The target, the catalytic chain of chloroplast ferredoxin-thioredoxin reductase: MKALQASIAYSFPISSPAASPRRFSRVIRAQADPSDKSMEVMRKFSEQFCRKSDTYFCVDKSVTAVVIKGLADHRDTLGAPLCPCRHYDDKEAEAKQGFWNCPCVPMRERKECHCMLFLTPDNDFAGKEQTITLDEIREVTSNM

The starting binder, a 63-residue miniprotein: DEEAEDLFYDLVFPGGLYVFNFKSAEEFIEAAREKIRSNPKYRKLFSSRIIERIREIAKEYLQ

Here is the predicted structure of the unmutated complex.
């Protein structure tokens, strides 16, 4: 009864690791929970790029789902799908410049996707799928 | 509408009109008109219906 609310929640709110990923992660994850519109836009975008570039999603759908969520989050927060797998000193400047907006220049020119979102068929991690549904994205990321 | 969607993605990916690098759907459409006009493969698809559908898709990406 008292053990969860004892002193941890109040004595140290900034270090709260979220009482559970579902509940307190929402406060911390507010900017990491993309809108449904951005999720669908980036999901469709990714599927179409696979089809047009003869690339495939990773054998591990969780990789694909996490990256699509990151792109959607950046669409919401930056107005552009800046690659979610890199560190940037100034995300807004990078999103405006566009080099790392998906599909980034390395992917366009050399088919090098550092997120492992778009994999060429000869890549050991390339799966057989060029599609992923919103339900699949939500399912595979619900335990994270 | 499938024709317009397929043309949109042909313009974006092999055509190099990466929609997120444009500041507006109107700017994207101006570039698209020129690319469609200059490519015989797409000339037949240069209709107001197709262009309006492509504008709608671009707006979805750019909000």
């Amino acid at each position: 009864m008292k053990a969860l609310q004892a002193s941890i929640a109040y004595s140290f709110p900034i270090s709260s690791p979220a009482a559970s990923p579902r509940r307190f992660s929402r406060v911390i994850r507010a900017q990491a929970d993309p809108s449904d519109k951005s999720m669908e836009v980036m999901r469709k975008f990714s599927e179409q790029f696979c089809r047009k570039s003869d690339t495939y999603f990773c054998v591990d759908k969780s990789v694909t789902a996490v990256v699509i969520k990151g792109l959607a989050d950046h669409r919401d927060t930056l107005g552009a799908p800046l690659c979610p797998c890199r560190h940037y000193d100034d995300k807004e400047a990078e999103a405006k410049q566009g080099f790392w907006n998906c599909p980034c220049v390395p992917m366009r020119e050399r088919k090098e996707c550092h997120c492992m979102l778009f994999l060429t068929p000869d890549n050991d991690f390339a799966g057989k799928e060029q599609t992923i549904t919103l339900d699949e994205i939500r399912e595979v990321t619900s335990n994270m | 509408d499938e024709e317009a969607e397929d043309l949109f993605y042909d313009l974006v990916f092999p055509g190099g009109l990466y929609v997120f690098n444009f500041k507006s759907a109107e700017e994207f459409i101006e570039a698209a008109r020129e690319k469609i006009r200059s490519n015989p493969k797409y000339r037949k698809l240069f209709s107001s219906r197709i262009i309006e559908r492509i504008r709608e898709i671009a707006k979805e990406y750019l909000q």

The target's site combines a greasy helical patch (V41, M42, F45, F49) and loop prolines (P81, P103) with basic residues, including R51, K52, R75 and R108. The binder's first helix presents D6, Y9, D10 and F13, a loop adds Y18 and F20, and the fourth helix supplies E60 and Y61. Nothing here was tested at the bench: structures and binding outcomes alike are computed. Each trial is compared with the reference, the best design so far.

What does D6E do in the binder's first helix?

Prediction: a large gain, and this becomes the reference. Glutamate keeps aspartate's salt bridges to the target's R51 and K52, while the binder's F20 adds contact with target V41. The longer side chain may reach the same charges with less strain.

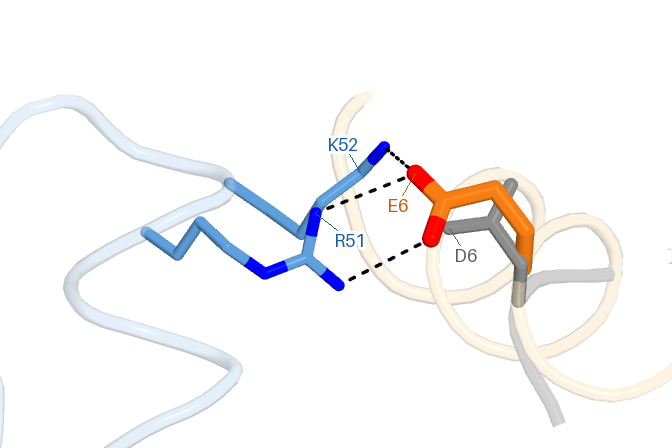
D6E beside target R51 and K52, with the old side chain gray, the new one orange and target residues blue. These views use one predicted model apiece and draw its polar contacts as dashes; only those that persist from model to model count as bonds in the text.

How does N21D fare in the binder's loop?

Prediction: binding is greatly reduced, so N21 stays. Asparagine's hydrogen bond to target N101 gives way to a salt bridge with R108. Aspartate has no side-chain donor and is costly to strip of water, which may outweigh the new charge pair.

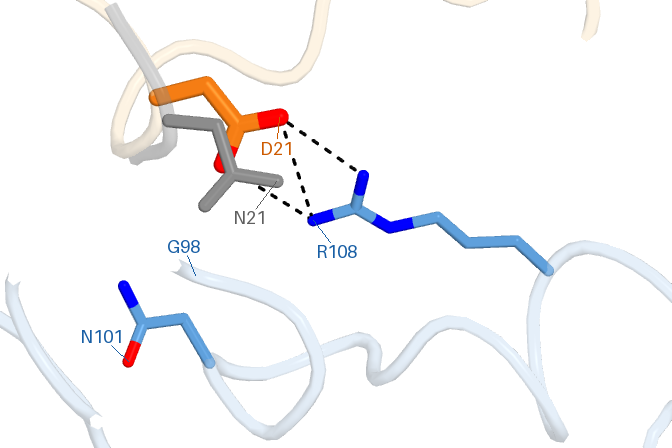
N21D with target G98, N101 and R108.

What about Y18E, in the same loop?

Prediction: a loss, and the swap is dropped. Tyrosine rests against target P103 and R108; glutamate forms a salt bridge with R108 but leaves the proline. The charge apparently does not repay the missing ring here.

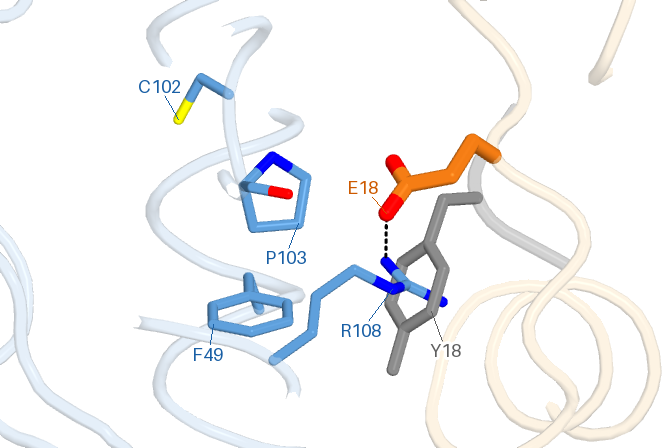
Y18E with target P103 and R108.

What follows from N21H together with L62V?

Prediction: a large loss, and neither is kept. Histidine gives up the hydrogen bond to target N101 and only grazes G98, while valine loses leucine's faint contact with R75. Both replacements of N21 forfeit that bond, although this pair cannot tell us which swap is responsible.

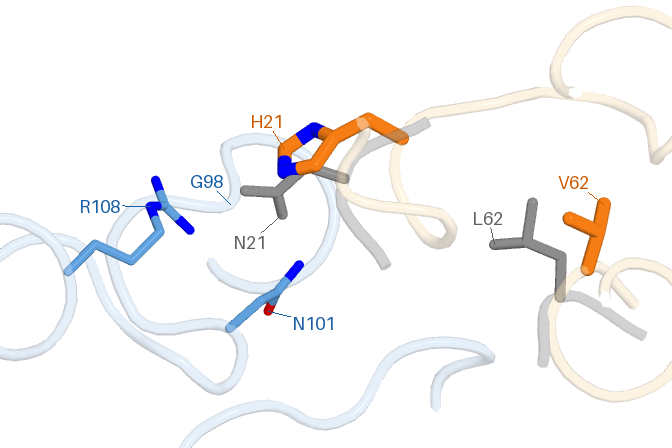
N21H, from the pair with L62V, near target G98, N101 and R108.

Suppose the first helix takes Y9W and P14F?

Prediction: binding is improved, giving a new reference. Tryptophan retains tyrosine's contacts with target Q48 and K52 and also reaches F45. Phenylalanine lies against K52, where proline had no lasting contact. The binder's Y18 shifts from P103 to P81, and N21 loses its hydrogen bond, so that bond is not indispensable. Broader aromatic packing plausibly helps, but the swaps share the credit.

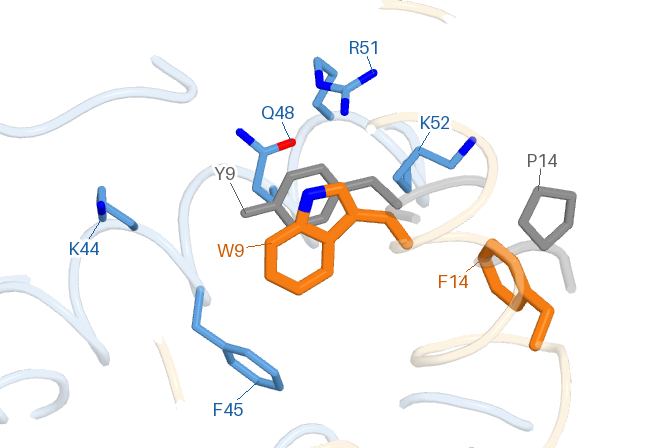
Y9W and P14F with target F45, Q48 and K52.

On this reference, what comes of Y18E with Y61L?

Prediction: essentially no change, and the reference stands. Y18 now lies against target P81, N101 and C102, hydrogen bonding to the C102 backbone; glutamate trades all this for R108. Leucine keeps the backbone hydrogen bond to R75 but loses Y61's packing on V41 and F45. The contacts do not explain why so much can go at so little cost.

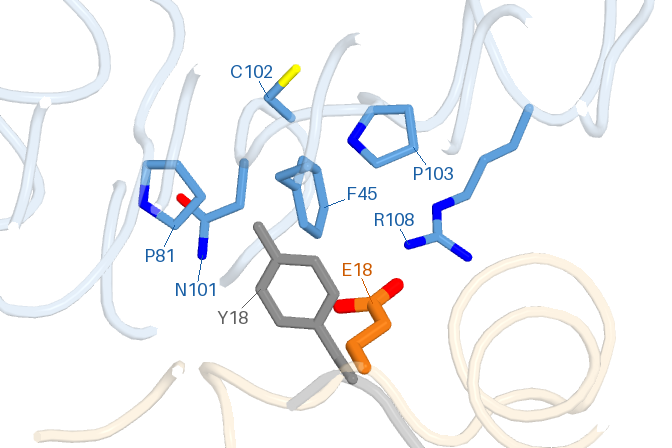
Y18E with target P81, N101, C102 and R108.

What happens with F14I?

Prediction: a large loss, so F14 remains. Isoleucine fails to hold the contact with target K52, and the binder's Y18 slips from P81 and N101 toward P103. A flat ring may cover the lysine's hydrocarbon stem in a way that a short, branched side chain cannot.

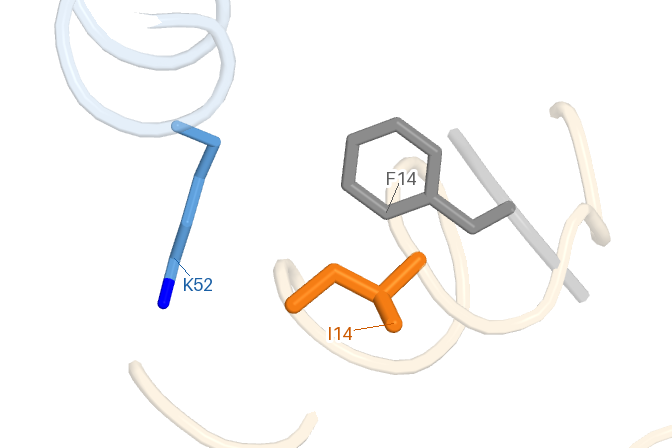
F14I beside target K52.

And D10T combined with F13L?

Prediction: binding falls sharply, and both are discarded. Threonine loses the salt bridge to target K52. Leucine still meets F49 and K52 but no longer reaches F45, Q48 or P103, and the binder's E6 lets go of R51. Lost charge, lost packing or both could be responsible.

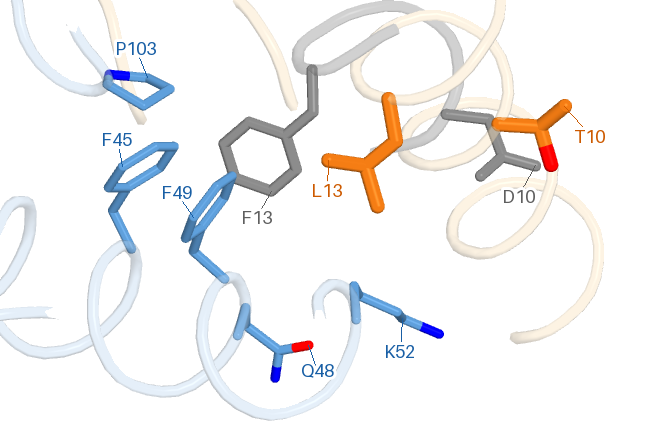
F13L and D10T with target F45, Q48, F49, K52 and P103.

Where do D10K and F20W lead?

Prediction: to a large loss, leaving the reference in place. No reliable bound arrangement emerges, so new contacts cannot be read. Lysine would put a positive charge where D10 pairs with target K52, and tryptophan might crowd F20's place among V41, M42, F45 and P81.

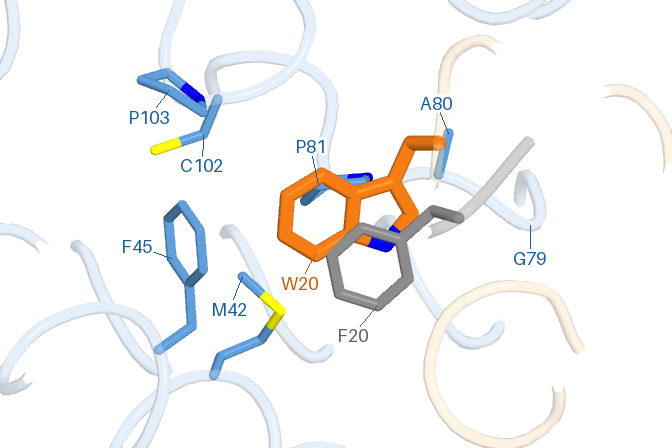
F20W with target M42, F45 and P81.

What of F20Y alongside E60S?

Prediction: another large loss, and neither swap survives. Tyrosine keeps target F45 and P81 and adds A80, but leaves V41 and M42. Serine makes a backbone hydrogen bond to R75 in place of E60's salt bridge with target K44. A hydroxyl may sit poorly in this greasy hollow, though the lost charge could matter too.

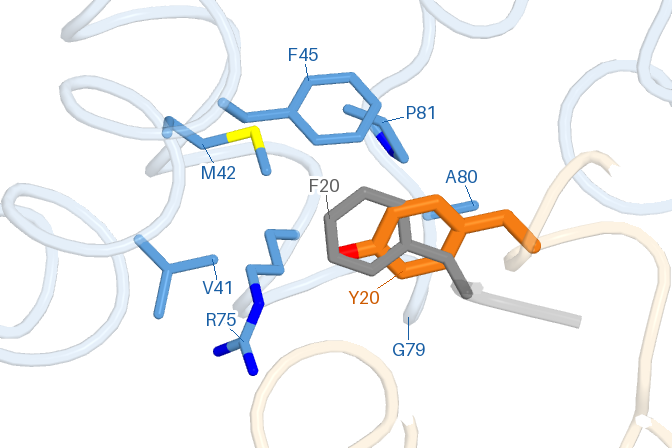
F20Y with target V41, M42, F45, A80 and P81.

How does the binder respond to F20V and K59E?

Prediction: binding is much reduced, and the pair is set aside. The binder's position on the target becomes uncertain. Valine is probably too small to span F20's partners, while K59 had no regular target contact. All the F20 variants fare badly, but each carries a second swap.

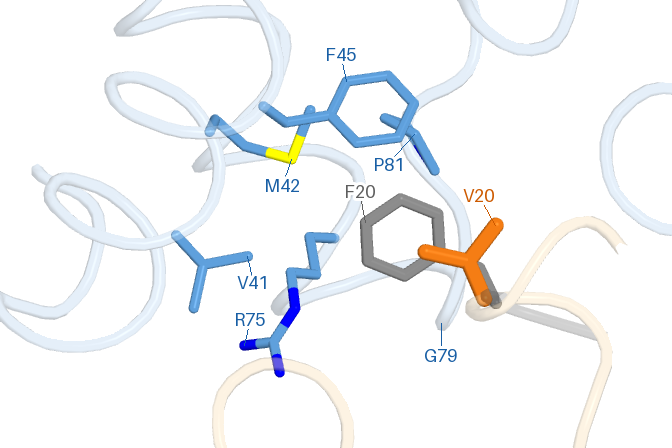
F20V laid onto the earlier design's pose, with target V41, M42, F45 and P81.

What do A31D and K44R do, in the binder's second and third helices?

Prediction: a gain, and both join the reference. Neither position holds a contact with the target before or after, so the interface offers no explanation. An effect on the binder's own fold is possible.

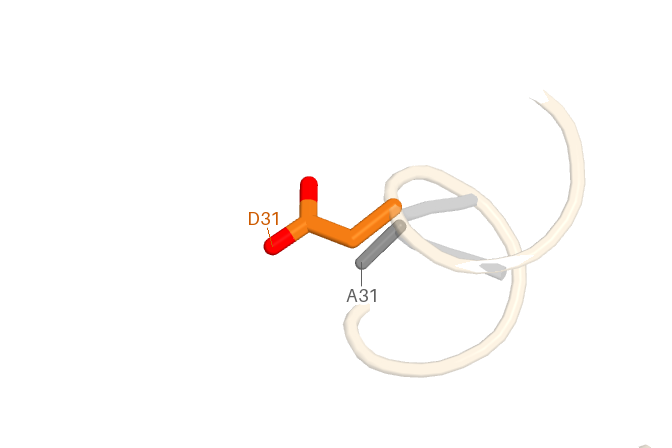
A31D, with no target residue close enough to draw.

What is the effect of F22Y in the loop?

Prediction: binding is about unchanged, so F22 is retained. Neither ring engages the target, which may be why a hydroxyl is tolerated. The binder's V12 picks up a backbone hydrogen bond to target R108 without evident benefit.

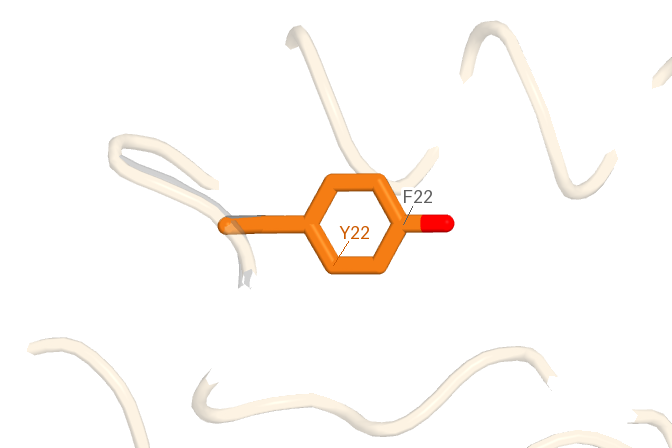
F22Y, with no target residue near enough to show.

In the fourth helix, what results from E60L and Y61F?

Prediction: a large loss, and the reference holds. Leucine gives up E60's salt bridge to target K44 and backbone hydrogen bond to K37, merely brushing K37 and V41. Phenylalanine loses F45, and the binder's Q63 releases R75. Since Y61L was tolerated in another pair while both E60 replacements accompany losses, the acid is the likelier cause, though it is never tested alone.

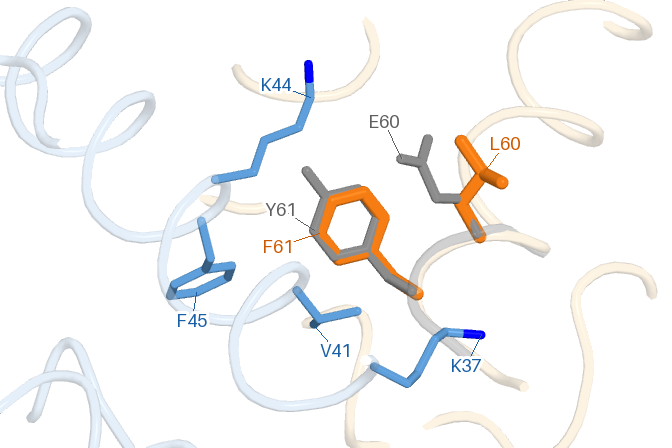
Y61F and E60L with target K37, V41, K44 and F45.

What does V12K bring to the first helix?

Prediction: binding drops steeply, and valine stays. V12 only skims target F45 and R108, yet with lysine there is no dependable docked structure. A long, positive side chain between an aromatic ring and an arginine may be both crowded and repelled.

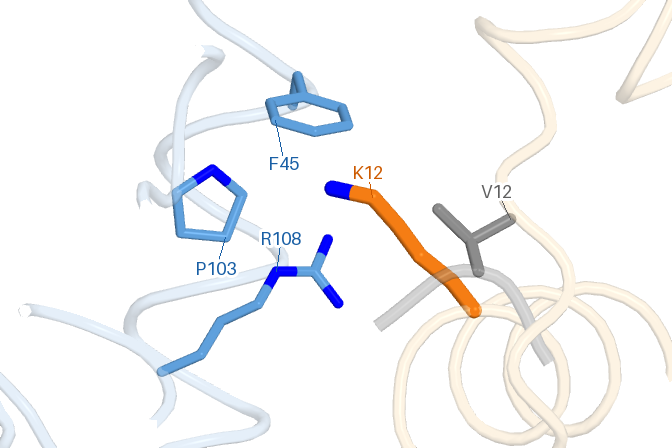
V12K laid onto the earlier design's pose, with target F45, P103 and R108.

How does F14L compare with the reference?

Prediction: a large loss, and it is not adopted. Like isoleucine, leucine loses target K52; the binder's W9 also leaves that lysine, and Y18 drifts from P81 and N101. Together, these single swaps suggest that position 14 needs the ring's shape and reach as well as its greasiness.

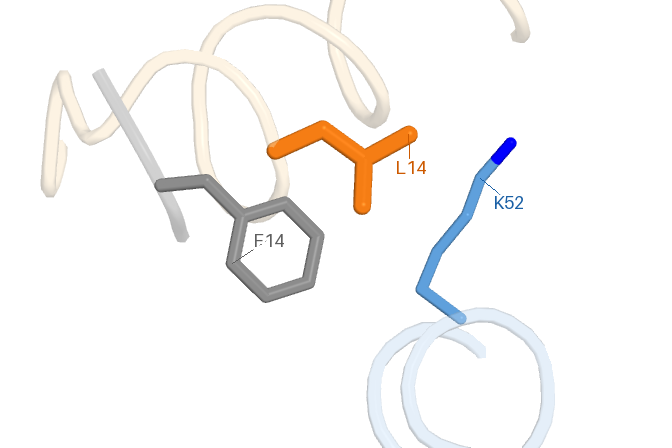
F14L next to target K52.

What if E6D is paired with W9F?

Prediction: little difference, so E6 and W9 remain. Aspartate still bridges to target R51 and K52. Phenylalanine keeps only Q48, while the binder's V12 settles against F45, perhaps compensating. The earlier advantage of glutamate may therefore depend on its neighbours.

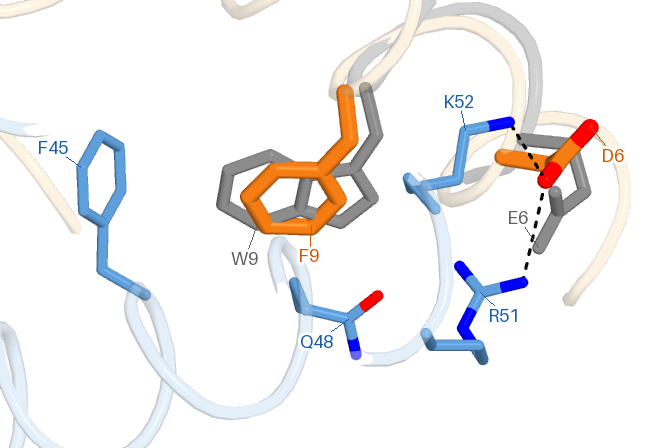
W9F and E6D with target F45, Q48, R51 and K52.

What does F13Y change?

Prediction: binding is greatly reduced, and F13 is kept. Tyrosine holds target F49 and K52 and adds S53, but loses F45, Q48, P103 and a backbone hydrogen bond to R108. The binder's E6 also loses its salt bridges. The pocket seems closely fitted to phenylalanine: leucine underfills it, and an added hydroxyl appears to displace the ring.

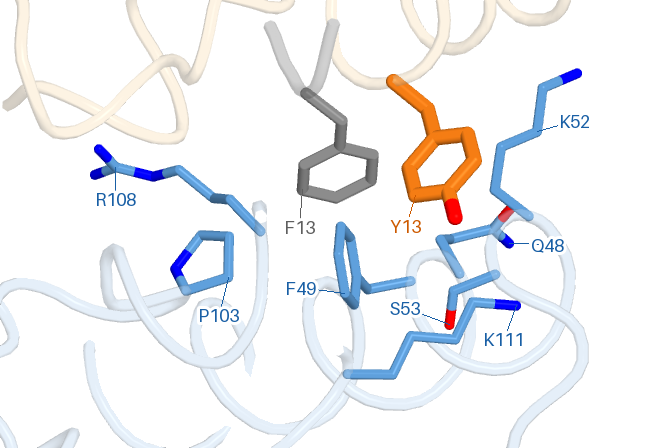
F13Y with target Q48, F49, K52, S53, P103 and R108.

What comes of E2P with E30R, in the binder's first and second helices?

Prediction: a gain, and both are carried forward. Neither position has a persistent target contact in either design, so the contacts leave this unexplained. Proline can suit the start of a helix, but that is conjecture here.

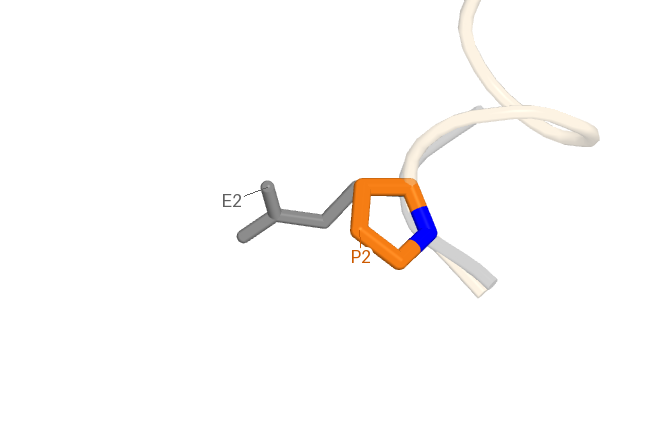
E2P, with no target residue within drawing range.

The best design overall carries E2P, D6E, Y9W, P14F, E30R, A31D and K44R. It has a confidently modelled interface and a large predicted gain over the start.

Its sequence: DPEAEELFWDLVFFGGLYVFNFKSAEEFIRDAREKIRSNPKYRRLFSSRIIERIREIAKEYLQ

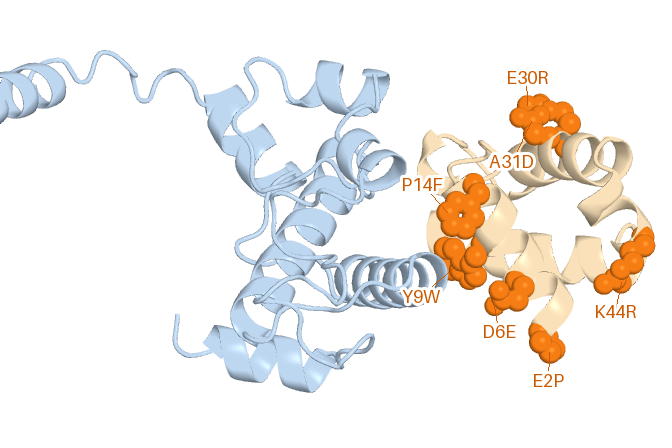
The final complex, with the target pale blue, the binder pale orange and side chains that differ from the start as orange spheres.

For this target, the predictions favor aromatic packing bordered by acids. The firmest cases are the binder's F13, set among target F45, F49 and P103, and F14, against K52. F20 over V41, M42, F45 and P81 also looks important, on evidence from paired swaps. W9, Y18 and Y61 extend the packing but appear more negotiable. Acids are favored at binder positions 6 and 10, facing the target's R51 and K52 region, and at 60, facing target K44.

The predictions argue against aliphatic replacements at 14, resizing or adding a hydroxyl to the rings at 13 and 20, and lysine at 12 or probably 10. They also favor keeping N21, and show no benefit from trading loop contacts for a salt bridge to target R108.